Antibody Fv mutants against the iron donor protein CyaY

The starting design was an antibody Fv that lay across a sheet and neighbouring loops of CyaY from an Alphaproteobacteria bacterium.

Target sequence: MEDQAFEAIAANLLEAWAELIEDTVDVDVDCDGSVLSVELDDGRIFILNRHRPLKQLWLSSPISGASHYAWDEATQSWLGTREQGRLDTLFSDDLSTAIGEKITLTQPA

Starting design: VH: EVQLVESGGGLVQPGGSLRLSCAASGFTSGYPERSWVRQAPGKGLEWVASINTVSGYTDYADSVKGRFTISADTSKNTAYLQMNSLRAEDTAVYYCARGGEYPYDLGLWGQGTLVTVSS VL: DIQMTQSPSSLSASVGDRVTITCRASQDLDEFLAWYQQKPGKAPKLLIYSASKLQSGVPSRFSGSGSGTDFTLTISSLQPEDFATYYCQQMFGPPLTFGQGTKVEIK

Co-folded model of the target and the binder:
Amino acid sequence: MEDQAFEAIAANLLEAWAELIEDTVDVDVDCDGSVLSVELDDGRIFILNRHRPLKQLWLSSPISGASHYAWDEATQSWLGTREQGRLDTLFSDDLSTAIGEKITLTQPA
Amino acid sequence: EVQLVESGGGLVQPGGSLRLSCAASGFTSGYPERSWVRQAPGKGLEWVASINTVSGYTDYADSVKGRFTISADTSKNTAYLQMNSLRAEDTAVYYCARGGEYPYDLGLWGQGTLVTVSS
Amino acid sequence: DIQMTQSPSSLSASVGDRVTITCRASQDLDEFLAWYQQKPGKAPKLLIYSASKLQSGVPSRFSGSGSGTDFTLTISSLQPEDFATYYCQQMFGPPLTFGQGTKVEIK
Repeated sequence: MEDQAFEAIAANLLEAWAELIEDTVDVDVDCDGSVLSVELDDGRIFILNRHRPLKQLWLSSPISGASHYAWDEATQSWLGTREQGRLDTLFSDDLSTAIGEKITLTQPA
Repeated sequence: EVQLVESGGGLVQPGGSLRLSCAASGFTSGYPERSWVRQAPGKGLEWVASINTVSGYTDYADSVKGRFTISADTSKNTAYLQMNSLRAEDTAVYYCARGGEYPYDLGLWGQGTLVTVSS
Repeated sequence: DIQMTQSPSSLSASVGDRVTITCRASQDLDEFLAWYQQKPGKAPKLLIYSASKLQSGVPSRFSGSGSGTDFTLTISSLQPEDFATYYCQQMFGPPLTFGQGTKVEIK
């Protein structure tokens, strides 16, 4: 994947998910195109950031900890580099657990 | 309000074994990474091993692979470092640390436990 | 392994001085670098993460800057409690590696 293509796909995902989360639940969301931050009322924080040198997205979850995702062309999805499965699934599950409501993060079209 | 307390350090002969513990006190929900970092007398910091206590994923420094095993018991909020085939160069203060908001930052540290490997 | 080289190895300074410490990585880290303070007989304490973000409870006289391979920790006005050894650490990934440390001593 080219650096520019990675940057565009990553920024688009972070911004789309920031908007979706902010519209769906009452939590503190911040996004600057490279880092998505979701702060819960109890002070726990989710961080999803791009890791530009490896062309990965890195999730820091207060539920499941750190996980790393690379773009997989065959499945058109962000797959865990350590057998964690899909980013959208894990982040959705962890966020739903932390907030106590079902939240489903879908990749932007 | 979270504290990490290491224990299990002491004097051991080369080739011996020792098990270190890192107990978390206080409320500990979230941030499930634990790391061991050591510091030889008068020297700098050296990362030793890490575990994600939810996934079970582990990483080790090359200097300890095959000799040390990191593990955790989440019901006791405790991580462990089993150290086998100890060598004089393993002599150090061993710190336990918890990950922070970003992957691989070490946001909270214990006070350390001294391991001395000597004849 | 990513090698981290700090400069200087030690320095002497007076209360009120501006102090800078540099850290150079053997490869591009983007912003994935942390700074720690360690006083004798104590565990390290996180000061700065992600190159420039100040850890909660750390005084604002501490700041970090840089990206890629070159990073700087700055203490804008040195205080008596700041005499310590400072370490950089790459947050890029395992094996995690630290700089050799910079000892800041009273002049």

Residues are numbered sequentially along each chain, without an antibody numbering scheme. All structures and binding changes were predicted by computation, and none was checked by experiment.

Heavy-chain CDR-H1 and CDR-H2 met the target at Ser64 to Ala66 and at Arg82. CDR-H3 rested on the sheet around target Ile47, Trp58 and Ser60, while the light chain covered target His51, Pro53 and Leu54. Each mutant was made from and compared with the best design so far, called the template.

Mutant 1. Heavy-chain Asn52, hydrogen-bonded to the backbone of target Ser64, went to His. Light-chain Phe92, packed against target His51, Pro53 and Leu54, went to Tyr. Binding was evaluated for the pair, which was predicted to hurt it badly. No reliable pose emerged, so whether the bulkier His or the added hydroxyl was responsible stayed unknown.

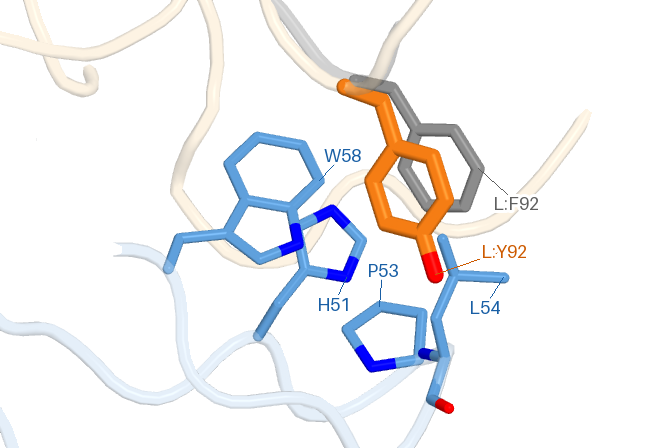
Light-chain Phe92 to Tyr, overlaid on the template's pose near target His51, Pro53 and Leu54, with the old side chain gray, the new one orange and target residues blue. Dashes in these pictures mark polar contacts in a single prediction; the text counts only contacts that most of the models share.

Mutant 2. The mutations were heavy-chain Gly30 to Tyr and Tyr104 to Thr, with light-chain Leu29 to Arg and Phe92 to Leu. Tyr104 had lain against target Trp58 and His68 and hydrogen-bonded to Arg82, and Phe92 had covered the target's Pro53 patch. Gly30 and Leu29 only grazed the target. This mutant was predicted to bind far less strongly than the template. It could not be placed with confidence, perhaps because two contacting rings were removed together.

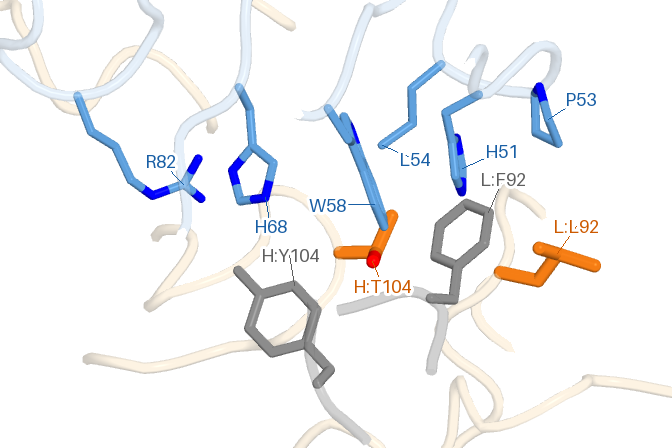
Light-chain Phe92 to Leu and heavy-chain Tyr104 to Thr, with target His51, Pro53, Trp58 and His68.

Mutant 3. Heavy-chain Val54 to Thr and Tyr104 to Val accompanied light-chain Leu29 to Arg and Pro94 to Leu. Val54 had touched target Ser64 and Tyr104 target Trp58, His68 and Arg82, while the light-chain pair made little or no contact. The prediction was a much worse binder, without a dependable pose. Valine probably could not cover what the ring had, although Arg29 was also shared with mutant 2.

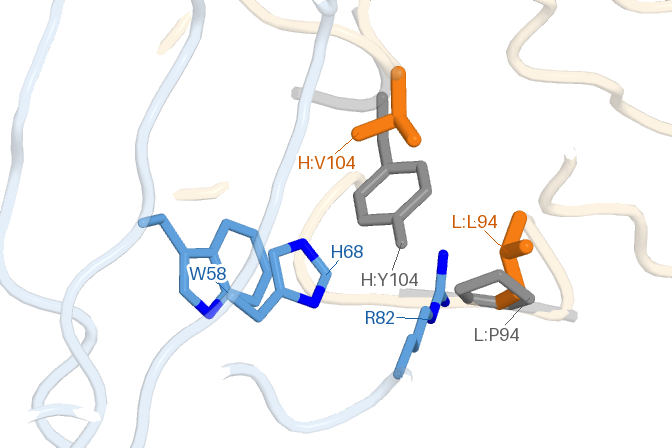
Heavy-chain Tyr104 to Val and light-chain Pro94 to Leu, overlaid on the template's pose with target Trp58, His68 and Arg82.

Mutant 4. The mutations were heavy-chain Glu33 to Asp and Tyr57 to Ile, with light-chain Met91 to Ser. Glu33 had touched target Gly65 and hydrogen-bonded to the Ala66 backbone, Tyr57 had leaned on target Arg82, and Met91 had brushed target Trp58. In this binder, the set greatly boosted predicted binding, and it became the template. Asp33 kept the hydrogen bond, and Ile57 reached target Arg82 and Gln84. Heavy-chain Tyr31 and Asn52 gained hydrogen bonds to the backbone of target Ile45 and Ala66 respectively, though heavy-chain Tyr104 lost its bond to Arg82. The shorter side chains may have let the loops settle closer.

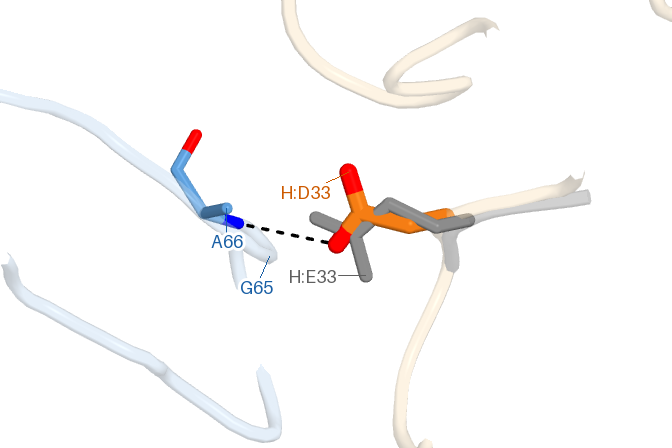
Heavy-chain Glu33 to Asp beside target Gly65 and Ala66.

Mutant 5. The heavy chain received Tyr31 to Ile, Asp33 to Lys, Thr58 to Ala and Tyr104 to Ile. The first three had hydrogen-bonded to the target, Tyr31 at Ile45 and Pro62, Asp33 at Ala66 and Thr58 at Arg82, while Tyr104 packed on target Trp58 and His68. On evaluation, the combination severely hurt predicted binding. No trustworthy pose remained, plausibly because Ile31 and Lys33 could not reproduce the old side-chain hydrogen bonds.

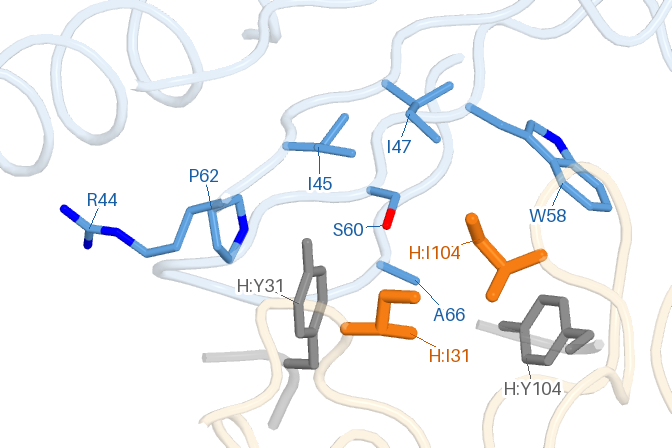
Heavy-chain Tyr31 to Ile and Tyr104 to Ile, with target Ile45, Trp58, Pro62 and Ala66.

Mutant 6. Heavy-chain Ser29 to Arg, Tyr31 to Gly and Pro103 to Tyr were joined by light-chain Phe92 to Met. Ser29 had skimmed target Arg44, Tyr31 had held target Ile45 and Pro62, Pro103 had touched target Ala66, and Phe92 had covered the Pro53 patch. The mutant was expected to bind less strongly than the template. Tyr103 spread over target Asn49 and Trp58 to Ser60, but Gly31 lost the hydrogen bonds and Met92 shifted to target Trp58. Those losses may have outweighed the new packing.

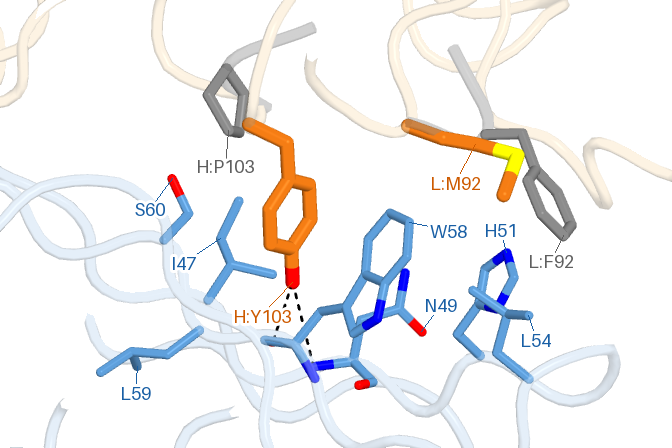
Heavy-chain Pro103 to Tyr and light-chain Phe92 to Met, with target Asn49, His51, Trp58 and Ser60.

Mutant 7. Heavy-chain Glu101 to Phe and Tyr102 to Trp replaced residues that had packed on target Ile45 and Ile47, respectively. The computed result was a worse binder. Phe101 stayed on Ile45 but lacked the earlier backbone hydrogen bond to target Ser60, and Trp102 left Ile47 for target Asn49 and Trp58. The larger rings apparently seated poorly in this version of the loop.

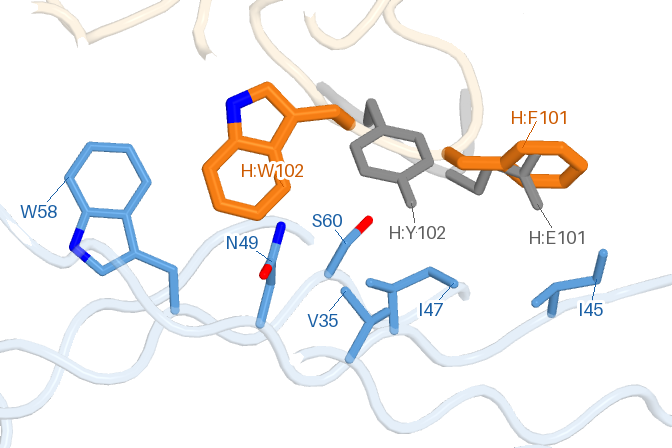
Heavy-chain Glu101 to Phe and Tyr102 to Trp, with target Ile45, Ile47, Asn49 and Trp58.

Mutant 8. The mutations were heavy-chain Ser29 to Pro and Tyr102 to Asp, with light-chain Asp28 to Val and Phe32 to Asp. Tyr102 had rested on target Ile47 and Phe32 on target His51, while the others were peripheral. Together they sharply reduced predicted binding and left the pose uncertain. Carboxylates are costly to bury and probably made poor substitutes for packing rings.

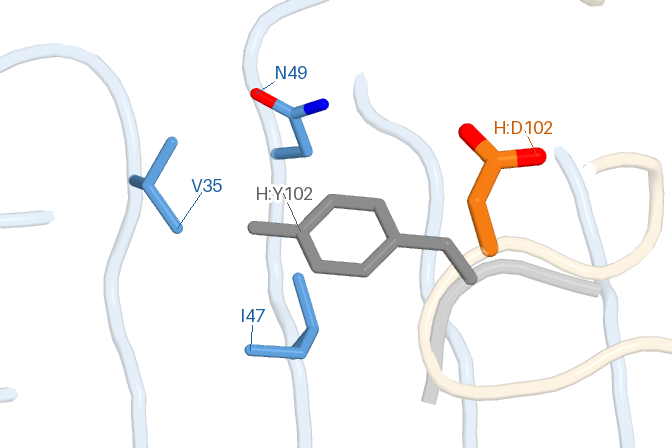
Heavy-chain Tyr102 to Asp, overlaid on the template's pose with target Val35, Ile47 and Asn49.

Mutant 9. Heavy-chain Ser29 to Gly and Asp59 to Asn came with light-chain Asp28 to Tyr. Asp59 had formed a salt bridge with target Arg82, whereas the others scarcely met the target. When evaluated, these mutations were predicted to hurt binding greatly. No convincing pose was found. Asparagine keeps the size of aspartate but lacks its charge, making the salt bridge the likeliest loss.

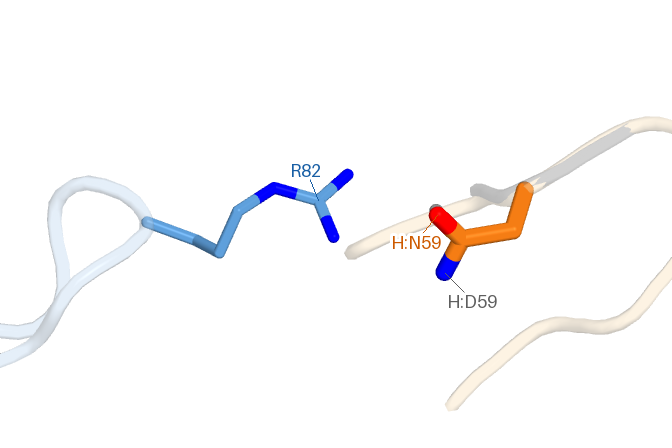
Heavy-chain Asp59 to Asn, overlaid on the template's pose beside target Arg82.

Mutant 10. Heavy-chain Val54 to Ser and light-chain Phe32 to Leu altered residues lying against target Ser64 and His51, respectively. The modelled mutant bound far less strongly than the template. Ser54 kept its contact, but Leu32 hardly reached His51, and light-chain Phe92 lost a backbone hydrogen bond to that residue. This suggested that the histidine was better served by a flat ring at light-chain 32.

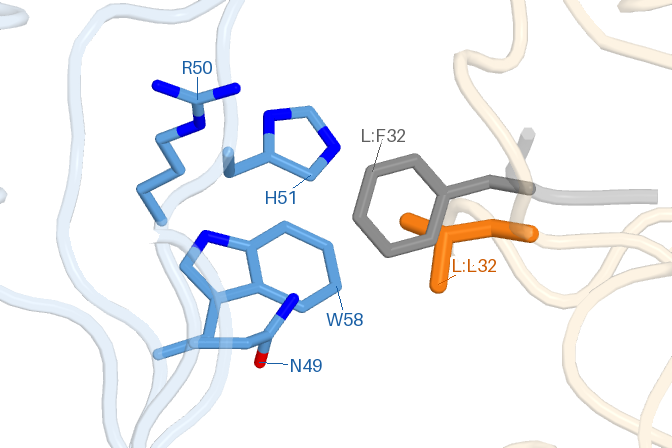
Light-chain Phe32 to Leu, with target Asn49, His51 and Trp58.

Mutant 11. Heavy-chain Glu101 to Phe, Tyr102 to Trp and Pro103 to Phe were combined with light-chain Pro94 to Ile. The heavy-chain residues had packed on target Ile45, Ile47 and Ala66, respectively, and Pro94 had no lasting contact. The prediction was a better binder, which became the template. Phe101 lay on target Ile47 with the Ser60 backbone bond intact, Trp102 covered target Val35, Ile47 and Asn49, and Phe103 spanned target Ile47, Asn49 and Trp58 to Ser60. Only Phe103 and Ile94 distinguished this from mutant 7. Since Ile94 stayed clear of the target, Phe103 probably completed an aromatic cover for this largely hydrophobic face.

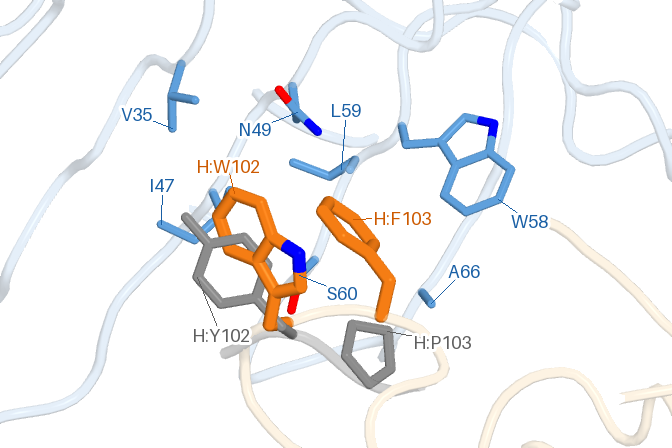
Heavy-chain Pro103 to Phe and Tyr102 to Trp, with target Val35, Ile47, Asn49 and Trp58.

Mutant 12. The mutations were heavy-chain Asp105 to Thr and light-chain Ser91 to Leu. Asp105 had no stable target contact, and Ser91 only brushed target Trp58. In this binder, the pair boosted predicted binding, and both were carried into the new template. Neither gained contacts, and light-chain Phe32 and Phe92 lost some, so the contacts did not explain the improvement.

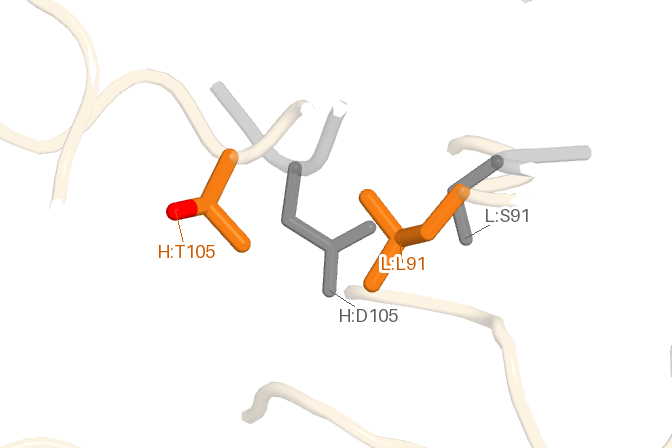
Light-chain Ser91 to Leu and heavy-chain Asp105 to Thr, with no target residue near enough to draw.

Mutant 13. Heavy-chain Pro32, nestled against target Ile63 to Gly65, went to Arg. Heavy-chain Asp33, hydrogen-bonded to the target Ala66 backbone, went to Leu. Evaluation predicted that the pair hurt binding heavily. Arg32 bonded to the Ile63 backbone, but Leu33 lost contact and heavy-chain Tyr31 and Trp102 gave up part of their hold. Losing the rigid proline and the hydrogen-bond acceptor may have unsettled CDR-H1.

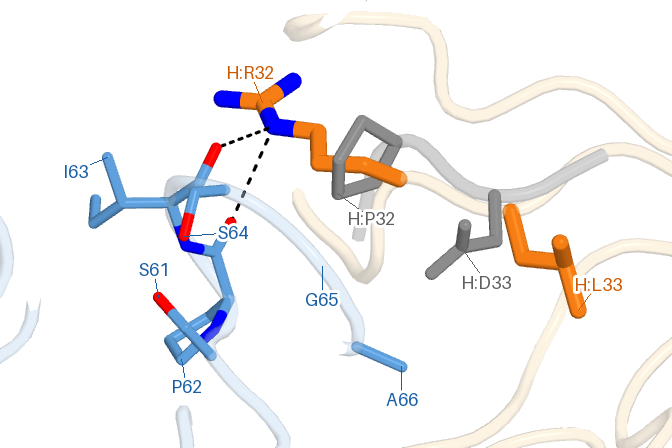
Heavy-chain Pro32 to Arg and Asp33 to Leu along target Ser61 to Ala66.

Mutant 14. Heavy-chain Gly30 to Val, Tyr31 to Trp and Trp102 to Val accompanied light-chain Asp30 to Ser. Gly30 had grazed target Pro62, Tyr31 had bonded to target Ile45 and Pro62, Trp102 had covered target Val35, Ile47 and Asn49, and Asp30 had touched target Pro53. The mutant was predicted to bind much less strongly than the template. Trp31 kept only the Pro62 packing, Val102 lost contact, and heavy-chain Phe103 slipped off Ile47 and Asn49. The missing tyrosine hydroxyl and the uncovered sheet probably both mattered.

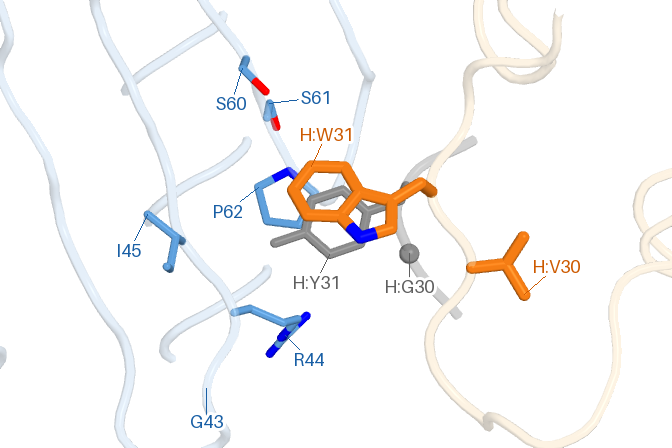
Heavy-chain Tyr31 to Trp and Gly30 to Val, with target Arg44, Ile45 and Pro62.

Mutant 15. The mutations were heavy-chain Ser55 to Thr, Ile57 to Phe and Phe101 to Tyr, with light-chain Leu91 to Ala. Ile57 had packed on target Arg82 and Phe101 on target Ile45 and Ile47, while the others made little or no contact. The computed outcome was a worse binder. Tyr101 kept the old contacts and Phe57 added target Gln84, though heavy-chain Pro32 lost target Ile63. These small shifts gave no clear explanation.

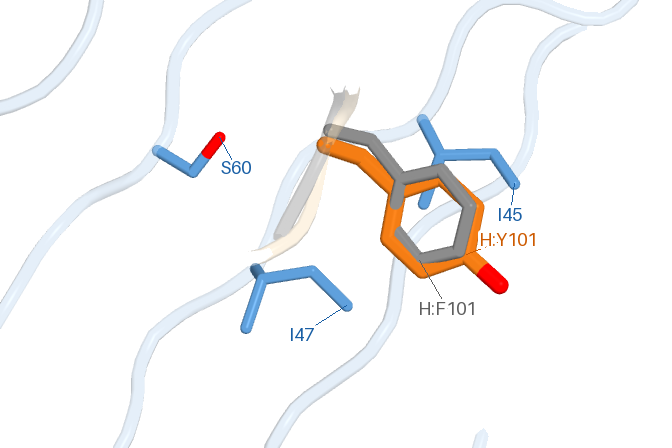
Heavy-chain Phe101 to Tyr, with target Ile45, Ile47 and Ser60.

Mutant 16. Heavy-chain Ser29 to Arg and Tyr104 to Glu came with light-chain Asp30 to Glu and Phe92 to Asp. Ser29 had skimmed target Arg44, Tyr104 had packed on target Trp58 and His68, and the light-chain pair had met the target around Pro53. These mutations steeply reduced predicted binding, and no credible pose remained. Charges in place of two rings probably suited the target's aromatic and nonpolar side chains poorly.

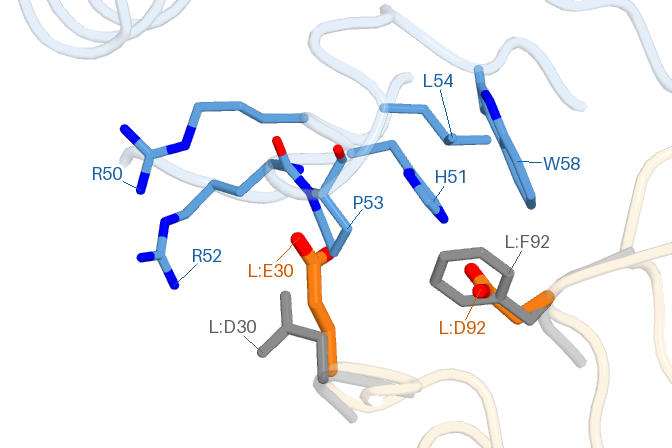
Light-chain Phe92 to Asp and Asp30 to Glu, overlaid on the template's pose with target His51, Pro53 and Leu54.

Mutant 17. The heavy chain received Ser29 to Phe, Pro32 to Asn, Phe101 to Gly and Tyr104 to Met. Ser29 was peripheral, while Pro32 had packed on target Ile63 to Gly65, Phe101 on target Ile45 and Ile47, and Tyr104 on target Trp58 and His68. Binding was evaluated for the set, which was predicted to do it great harm. Asn32 and Gly101 made hydrogen bonds but no packing contacts, and Met104 disengaged. Polar contacts apparently could not make up for the lost surface.

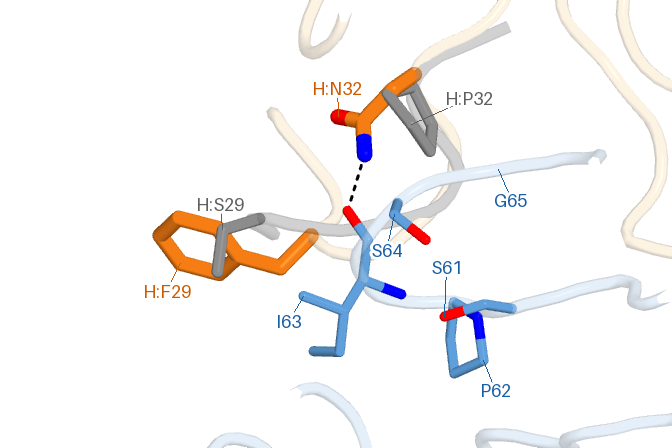
Heavy-chain Pro32 to Asn and Ser29 to Phe beside target Ser61 to Gly65.

Mutant 18. Heavy-chain Asp33 to Glu, Gly100 to Tyr and Phe103 to Pro were combined with light-chain Asp30 to Lys. Asp33 had bonded to target Ala66, Gly100 had grazed target Ser60, Phe103 had spanned the sheet, and Asp30 had touched target Pro53. The mutant was expected to bind far less strongly than the template. Glu33 kept the hydrogen bond and Tyr100 added nothing, but Pro103 reached only target Trp58 and Lys30 left Pro53. This fitted an important role for Phe103 without isolating it.

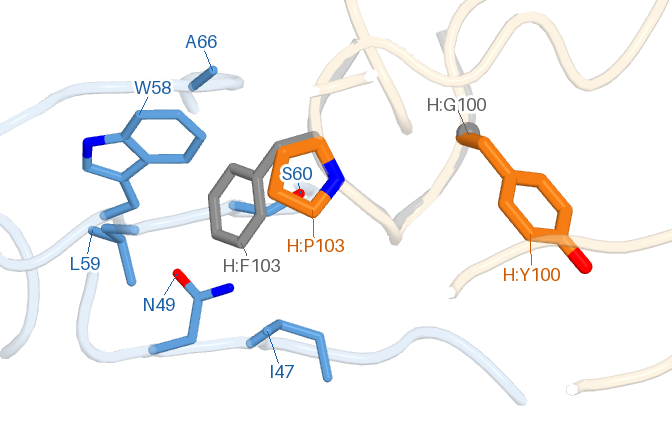
Heavy-chain Phe103 to Pro and Gly100 to Tyr, with target Ile47, Asn49, Trp58 and Ser60.

The best design was mutant 12, which had a confidently modelled interface and was predicted to bind far better than the start. It carried heavy-chain Asp33, Ile57, Phe101, Trp102, Phe103 and Thr105, with light-chain Leu91 and Ile94.

Final design: VH: EVQLVESGGGLVQPGGSLRLSCAASGFTSGYPDRSWVRQAPGKGLEWVASINTVSGITDYADSVKGRFTISADTSKNTAYLQMNSLRAEDTAVYYCARGGFWFYTLGLWGQGTLVTVSS VL: DIQMTQSPSSLSASVGDRVTITCRASQDLDEFLAWYQQKPGKAPKLLIYSASKLQSGVPSRFSGSGSGTDFTLTISSLQPEDFATYYCQQLFGIPLTFGQGTKVEIK

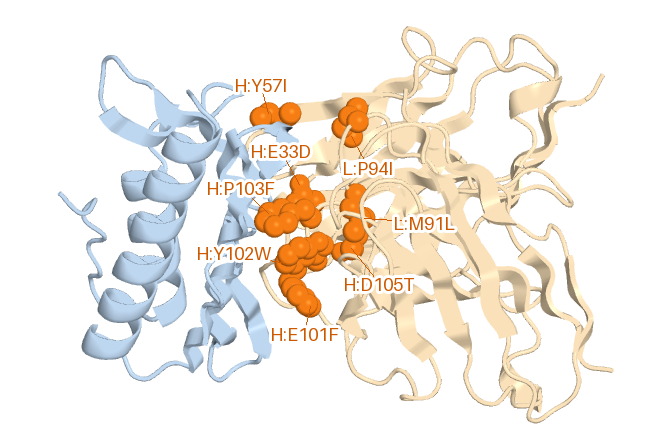
The final complex, with the target pale blue, the binder pale orange and side chains that differ from the start as orange spheres.

Because mutations came in groups, the preferences at single positions were inferences. The predictions favored aromatic rings at heavy-chain 101 to 104, covering target Val35, Ile45, Ile47, Asn49, Trp58 and His68. Phe101 and Trp102 paid off only once Phe103 and light-chain Ile94 joined them. Phenylalanines at light-chain 32 and 92 suited target His51, Pro53 and Leu54, with light-chain Asp30 alongside.

Around that core, the predictions favored heavy-chain Tyr31 and Asp33 for hydrogen bonds to the target backbone, Pro32, Asn52 and Val54 against the target's Ser64 loop, and Ile57 with a negatively charged Asp59 at target Arg82. They disfavored replacing the contacting rings with small, aliphatic or charged side chains, neutralizing heavy-chain Asp59, or putting Lys or Leu at heavy-chain 33.